# Reviewing a nanobody against a methylated-DNA methyltransferase

The surface this nanobody covers has two parts: a helical patch that mixes aromatic and polar side chains, and a pair of neighboring loops from the N-terminal part of the chain. It belongs to methylated-DNA--[protein]-cysteine S-methyltransferase from an uncultured Mobiluncus species. All structures and binding outcomes here are computed, not measured.

Target sequence: MPQRREYWDSRPLSTPLGWMYLAASEQGLTRCVLDENPTKTHAPGDSLHTNSAHQAPELNGRIATECPIPGMPTAARNLCNLTRSQLEEYFAGTRRSFRIPLDLSGSEFRRRIWQTCAAISYGHTRTYSQLAVEAGSPGAARAVGQAMHSNPVVIIVPCHRVVAARGLGGYGPGIEIKQWLLDWERQHGR

Starting nanobody (VHH): EVQLLESGGGEVQPGGSLRLSCAASGFTIYFYFMHWYRQAPGKQREWVSTISVFGRTSYAESVKGRFTISRDNAKNTLYLQMSSLRAEDTAVYYCARGRGGRADPDVWGQGTLVTVKP

A model of the two together, with the target as the first chain:
């Protein structure tokens, strides 16, 4: 199994949904995740134990006191900077699509589903069944749901735009975040 | 233009109540963490209360049980209901929009004065 080297950006990104964290390889973005506790209230001066507790626990102490992570290649740092810029535009309501090289690890099926998901236009949705058909796997709606749950780069691969036939369905970061993203896109999609 | 405008301050006796309002324009409060801060004469501005984008609330220890933050998304207005007021609550109260996470608030109102008389 090739194991690409991925590098976590030590700088969290502040968004209306809370903190986001990014990781990239030299080839592309590998992670884009929300703080697992998005309802946590932050007082001014809070240190960055903003923790994406599952995937970036090592970042807490380094961010609170340090410079950029040593050893991060220029290519990976540039990918994180690009991603931060485009996410800032998204949350300003001015960006509707992302142009960020991705380096996603997963089965051929999962990567095909994520690629198909990435093509769903801003402010629009697909059902899990519709996405399965569009990805060339009709009848695979439950497996599509599993691929959506494992999405490594939230928002950029817009799994929030994939919904159940009735209601929102699930969302790894939390159903309220899914609703917020859909409402945001509806308001800024005109 | 993004603006926050506080109102509802005034003079009140100890043990009294006031309701502060913060009208937002230029953005929709539904999408943001919203805060109340206060600044007593000669003191640093201090955090009072927050309501998250999902409606969860939190309070400074000094005001728990006496103050209630809420919002009306249809009116685009944030509220602070204050009760059992004490002399120590005398301050200029500020409404603020949060960016979430570790960032300081990015939009502030001008403030409304609350005076609790002895």
């Amino acid at each position: 199994m090739p194991q690409r080297r991925e590098y976590w950006d030590s700088r969290p990104l502040s968004t209306p949904l809370g903190w986001m964290y990014l990781a990239a390889s030299e080839q592309g973005l590998t992670r884009c995740v929300l703080d697992e506790n998005p309802t946590k209230t932050h007082a001014p001066g809070d240190s960055l134990h903003t923790n994406s507790a599952h995937q970036a626990p090592e970042l807490n102490g380094r961010i609170a006191t340090e410079c950029p992570i040593p050893g991060m290649p220029t290519a990976a740092r540039n990918l994180c900077n690009l991603t931060r810029s485009q996410l800032e535009e998204y949350f300003a309501g001015t960006r509707r699509s992302f142009r960020i090289p991705l380096d996603l690890s997963g089965s051929e099926f999962r990567r095909r589903i994520w690629q198909t998901c990435a093509a769903i236009s801003y402010g629009h949705t697909r059902t899990y069944s519709q996405l399965a058909v569009e990805a060339g796997s009709p009848g695979a709606a439950r497996a599509v749901g599993q691929a959506m749950h494992s999405n490594p780069v939230v928002i950029i691969v817009p799994c929030h735009r994939v919904v159940a036939a009735r209601g929102l369905g699930g969302y790894g970061p939390g159903i309220e975040i899914k609703q917020w993203l859909l409402d945001w896109e509806r308001q800024h999609g005109r | 233009e993004v603006q926050l405008l506080e109102s509802g301050g005034g003079e009140v006796q100890p043990g009294g109540s006031l309701r502060l309002s913060c009208a937002a324009s230029g953005f929709t409060i539904y999408f943001y963490f919203m805060h109340w801060y206060r600044q007593a004469p000669g003191k640093q501005r201090e955090w009072v209360s927050t309501i998250s984008v999902f409606g969860r609330t939190s309070y400074a220890e000094s005001v728990k049980g006496r103050f209630t933050i809420s919002r009306d998304n249809a009116k685009n207005t944030l509220y602070l209901q204050m009760s059992s007021l004490r002399a120590e609550d005398t301050a200029v109260y500020y409404c603020a929009r949060g960016r979430g996470g570790r960032a300081d608030p990015d939009v502030w109102g001008q403030g409304t004065l609350v005076t609790v008389k002895p």

Numbering runs sequentially along each chain and follows no antibody scheme. In the starting model, the binder's CDR1 lies on the helical patch around target W180, CDR2 spans that patch and the loop carrying target T39 and T41, and CDR3 reaches target W19 and D46. Each round makes replacements in the parent sequence, meaning the best binder so far, and is judged against it.

## Round 1: F31→Y/G101→F

When F31→Y/G101→F is introduced, the predicted complex is far weaker. In the parent, binder F31 rests against target W180, D183, W184 and Q187, while binder G101 grazes target G18, W19 and H42. The variant cannot be placed reliably on the target. Burying a hydroxyl at position 31 or crowding a ring into position 101 could each be costly, and this round does not separate them.

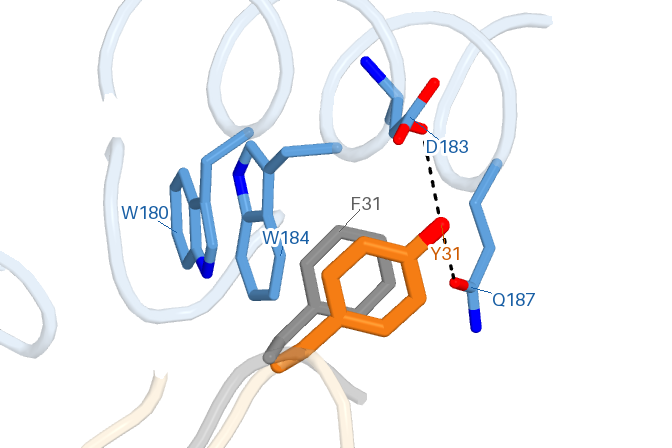
F31→Y, with the old side chain in gray, the new one in orange, and target W180, D183, W184 and Q187 in blue. Dashes in these pictures mark polar contacts in a single prediction; the discussion ignores those that don't recur across predictions.

## Round 2: F31→T

For F31→T, the predicted outcome is a large loss of affinity. The model finds no dependable binding arrangement. Threonine is short and polar, and probably cannot cover target W180 and W184 as the phenyl ring does.

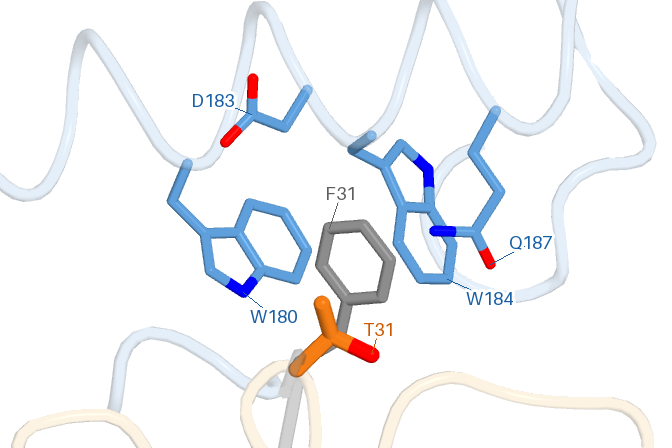
F31→T beside target W180, D183, W184 and Q187.

## Round 3: F54→D

F54→D is predicted to be strongly unfavorable for binding. Binder F54 in CDR2 bridges target L17 and T39 in the loops and E176 and I177 in the helix, whereas the aspartate variant has no well-defined bound position. The replacement removes a broad nonpolar surface and would bring a negative charge near target E176, and either could account for the loss.

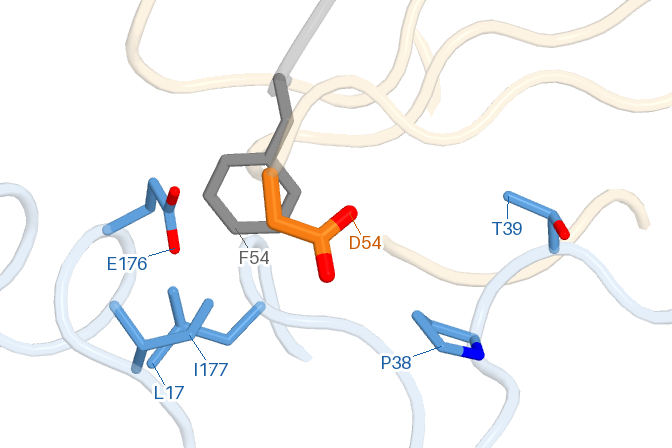
F54→D among target L17, P38, T39, E176 and I177.

## Round 4: H35→N

Under H35→N, the predicted affinity hardly moves. Binder H35 only brushes target H42, and asparagine makes no lasting contact. Elsewhere, binder F33 picks up target L17 and G18 while binder R102 loses target W19, changes that may offset one another. The starting design remains the parent sequence.

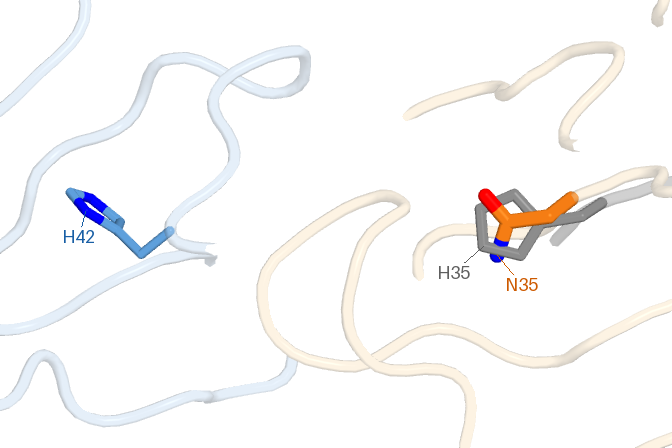
H35→N near target H42.

## Round 5: F31→I

With F31→I in place, the modelled complex is much weaker. The ring that meets target W180, D183, W184 and Q187 is gone, and no convincing arrangement emerges. Isoleucine is nonpolar yet fares like threonine, which suggests that this site needs the flat shape and reach of phenylalanine beyond hydrophobicity alone.

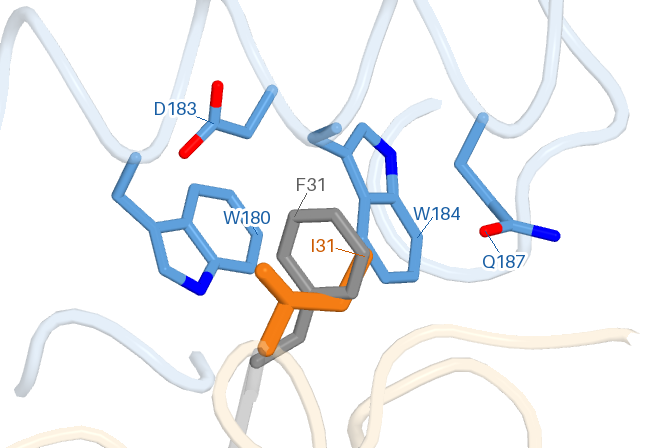
F31→I with target W180, D183, W184 and Q187.

## Round 6: R56→L/G100→T

The computed result of R56→L/G100→T is a steep loss of affinity. In the parent, binder R56 lies against target T39, and binder G100 skims target S14, T15 and H42. The variant's placement is too uncertain to assign contacts. Threonine may crowd the target loop or restrict a backbone turn that glycine allows, and leucine may suit the polar target T39 poorly, but neither replacement is tested alone.

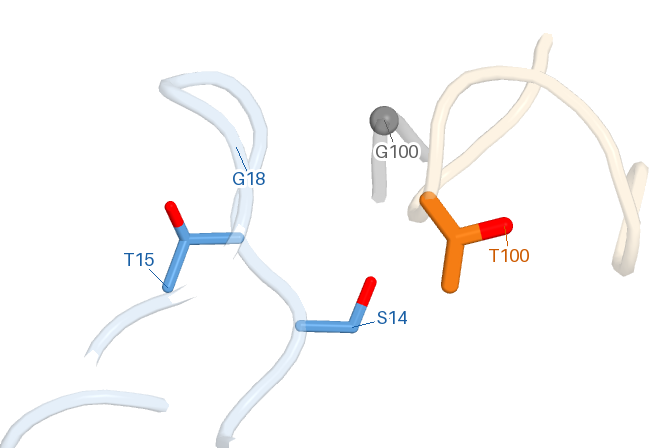
G100→T next to target S14, T15 and G18.

## Round 7: Y30→W/F31→A

Y30→W/F31→A is expected to be highly unfavorable for binding. Binder Y30 touches and hydrogen-bonds to target D183, beside the patch that binder F31 covers, and the variant settles into no reliable position. Losing the F31 ring could be enough, given the threonine and isoleucine results, so the effect of tryptophan at position 30 stays unknown.

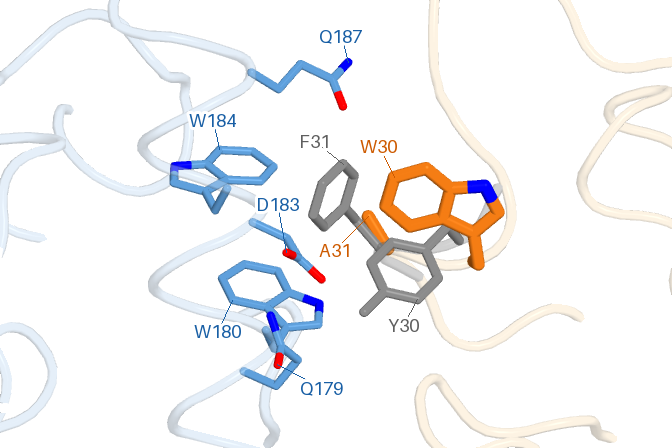
Y30→W/F31→A laid onto the parent's pose, with target Q179, W180, D183, W184 and Q187.

## Round 8: G98→S/R102→G

Under G98→S/R102→G, the predicted affinity moves upward. Binder position 98 has no persistent target contact as either glycine or serine. Binder R102 lies against target W19 and D46, whereas the new glycine only brushes target S14, W19 and G45. Binder R99, meanwhile, gains a contact with target A92.

The contacts at the replaced positions do not explain the gain. Moving a flexible glycine along CDR3 may let the loop sit more comfortably, though neither replacement can take the credit alone. Both are carried into the new parent sequence.

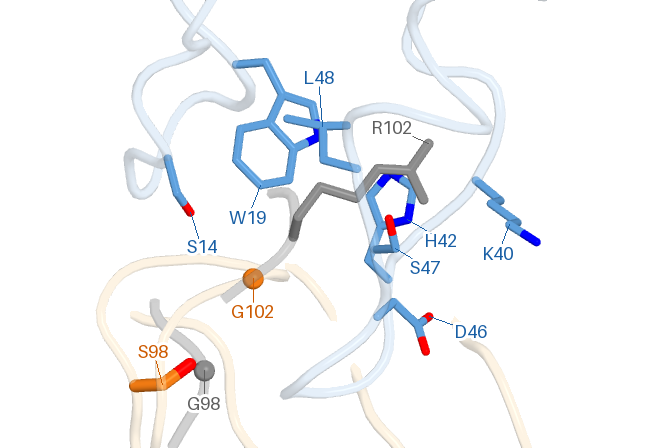
G98→S/R102→G with target S14, W19, K40, H42, D46, S47 and L48.

## Round 9: R99→E

When R99→E is introduced, the computed complex is far weaker. Binder R99 leans on target A92 in the parent, and the glutamate variant has no trustworthy bound structure. Glutamate is shorter and opposite in charge, so lost reach and altered electrostatics are both plausible causes.

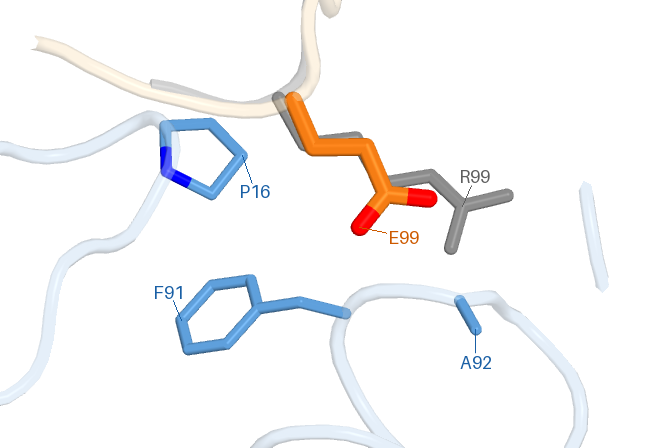
R99→E near target P16, F91 and A92.

## Round 10: R99→W

For R99→W, the prediction is a large loss of affinity. The model cannot settle the binder on the target, so nothing shows tryptophan taking over the contact with target A92. With acidic and bulky aromatic replacements both disfavored, this parent seems to depend on arginine's flexible length or positive charge.

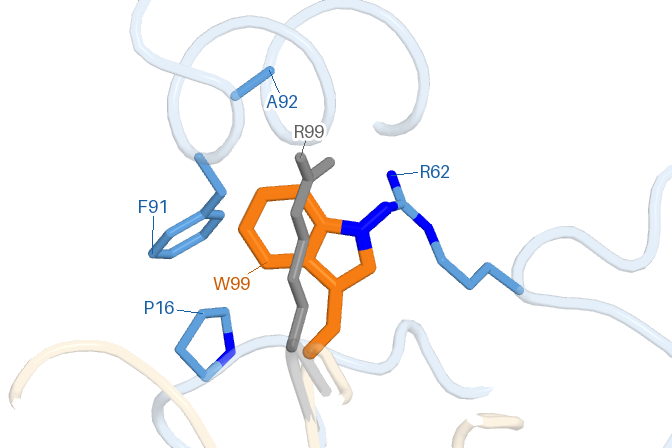
R99→W near target P16, R62, F91 and A92.

## Round 11: A103→W

A103→W is modelled as strongly unfavorable for binding. Binder A103 makes only glancing contact with target S14 and P44, and the variant's position on the target is unresolved. Light contact need not mean spare room: an indole may be too large to fit between these two target loops.

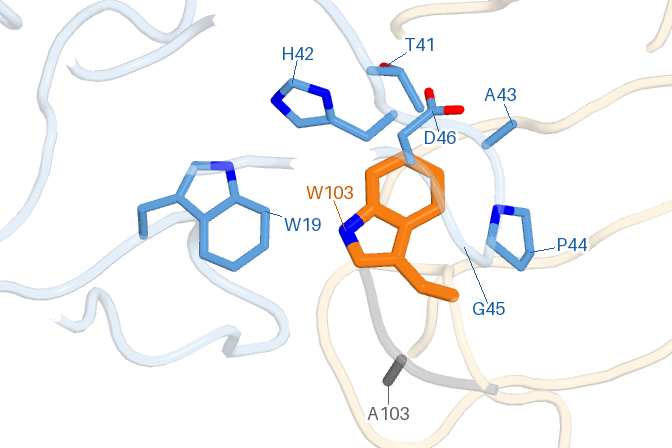
A103→W laid onto the parent's pose, with target W19 and the stretch from T41 to D46.

## Round 12: T28→S/V53→W

Under T28→S/V53→W, the computed affinity drops sharply. In this parent, binder T28 just reaches target Q187, while binder V53 sits against target P16 and W180. The variant yields no credible complex. Crowding by tryptophan seems a likelier cause than the loss of threonine's methyl group, but the two are not tested separately.

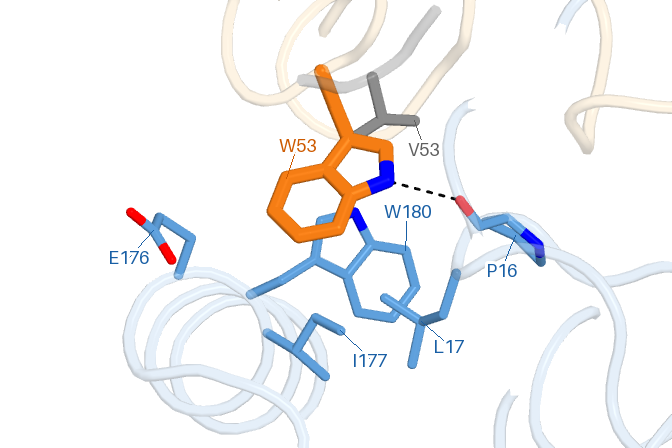
V53→W among target P16, L17, E176, I177 and W180.

## Round 13: G101→V

When G101→V is introduced, the predicted complex is far tighter. Binder G101 only skims target S14, H42, A43 and P44. Valine nestles against target S14, G18 and W19, and its backbone hydrogen-bonds to target S14 and to the backbone of target T15. A β-branched residue favors an extended main chain, so valine probably both fills space and steadies CDR3 for these bonds.

The contact between binder R99 and target A92 disappears, which suggests that it is not essential in itself. V101 joins the parent sequence.

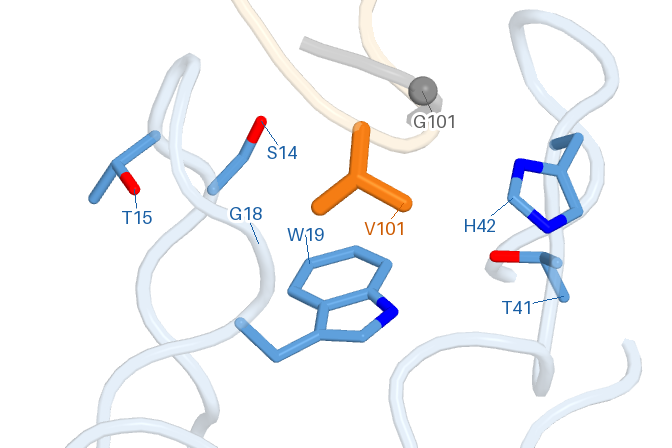
G101→V with target S14, T15, G18, W19, T41 and H42.

## Round 14: V53→P

For V53→P, the predicted outcome is a gain of affinity. Proline touches target P16 and W180 more lightly than valine does, so local packing does not explain the result. The new interactions are in CDR1, where binder T28 regains the hydrogen bond to target Q187 that it has in the starting design, and the backbone of binder F31 forms one with target W180. Proline may hold CDR2 in a shape that lets CDR1 seat better. P53 is carried forward.

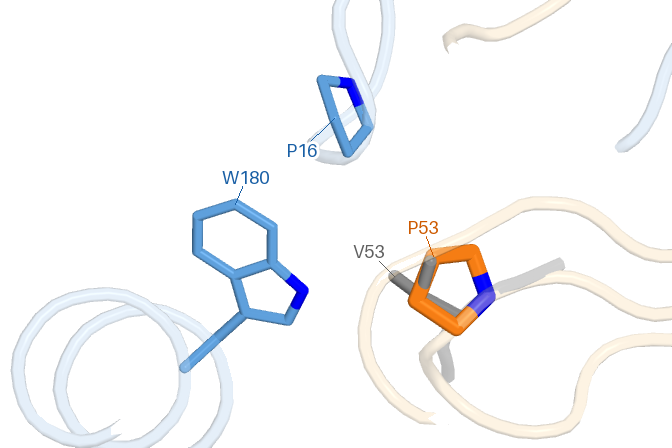
V53→P beside target P16 and W180.

## Round 15: H35→W/T50→L

H35→W/T50→L is predicted to be very unfavorable for binding. Binder position 35 meets target P44 both before and after, and binder position 50 likewise keeps target T41. However, binder Y37 loses target P44, and the main-chain hydrogen bond between binder G102 and target G45 breaks. One or both of the larger side chains may hold this target loop away from its other partners. The parent sequence is kept.

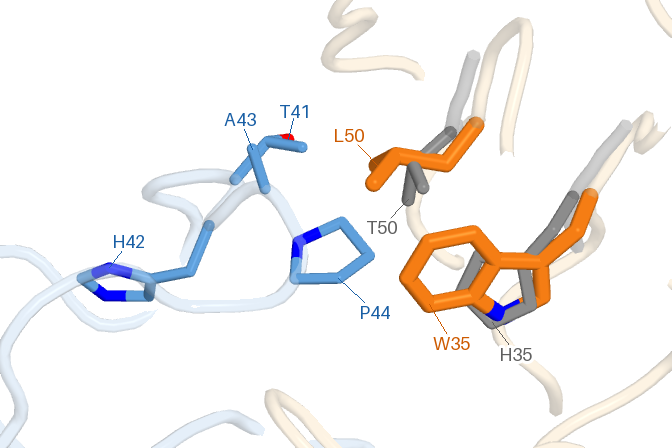
H35→W/T50→L with target T41, H42, A43 and P44.

## The design with V53→P/G98→S/G101→V/R102→G

The best design is the one from round 14. Its interface is modelled with confidence, and it is predicted to bind far better than the starting nanobody.

Final sequence: EVQLLESGGGEVQPGGSLRLSCAASGFTIYFYFMHWYRQAPGKQREWVSTISPFGRTSYAESVKGRFTISRDNAKNTLYLQMSSLRAEDTAVYYCARSRGVGADPDVWGQGTLVTVKP

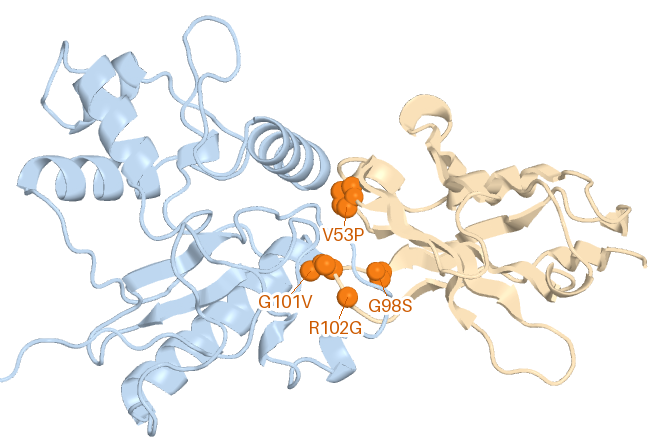
The whole final complex, with the target in pale blue, the binder in pale orange, and side chains that differ from the start as orange spheres.

## What this target wants from a binder

On the helical patch, the predictions favor two phenylalanines: binder F31 over target W180, D183, W184 and Q187, and binder F54 linking the helix to target L17 and T39. Binder T28 and Y30 add hydrogen bonds to target Q187 and D183, respectively. At binder position 53, proline is preferred to valine, probably for its effect on loop shape.

On the target loops, the predictions favor compact residues and main-chain pairing. Binder V101 supplies a small branched side chain and backbone bonds to target S14 and T15. Binder G102, introduced together with S98, pairs with the backbone of target G45. Binder H35, Y37, W47, T50 and S58 support the target stretch from T41 to P44.

The predictions argue against threonine or isoleucine at binder position 31, aspartate at 54, and glutamate or tryptophan at 99, although position 99 is tested only before V101 arrives. They also discourage added bulk. Every variant with a new tryptophan fares far worse, though only at positions 99 and 103 is that effect isolated. The favored binder keeps its aromatic anchors on the helix and brings its CDR3 backbone close to the target's loops.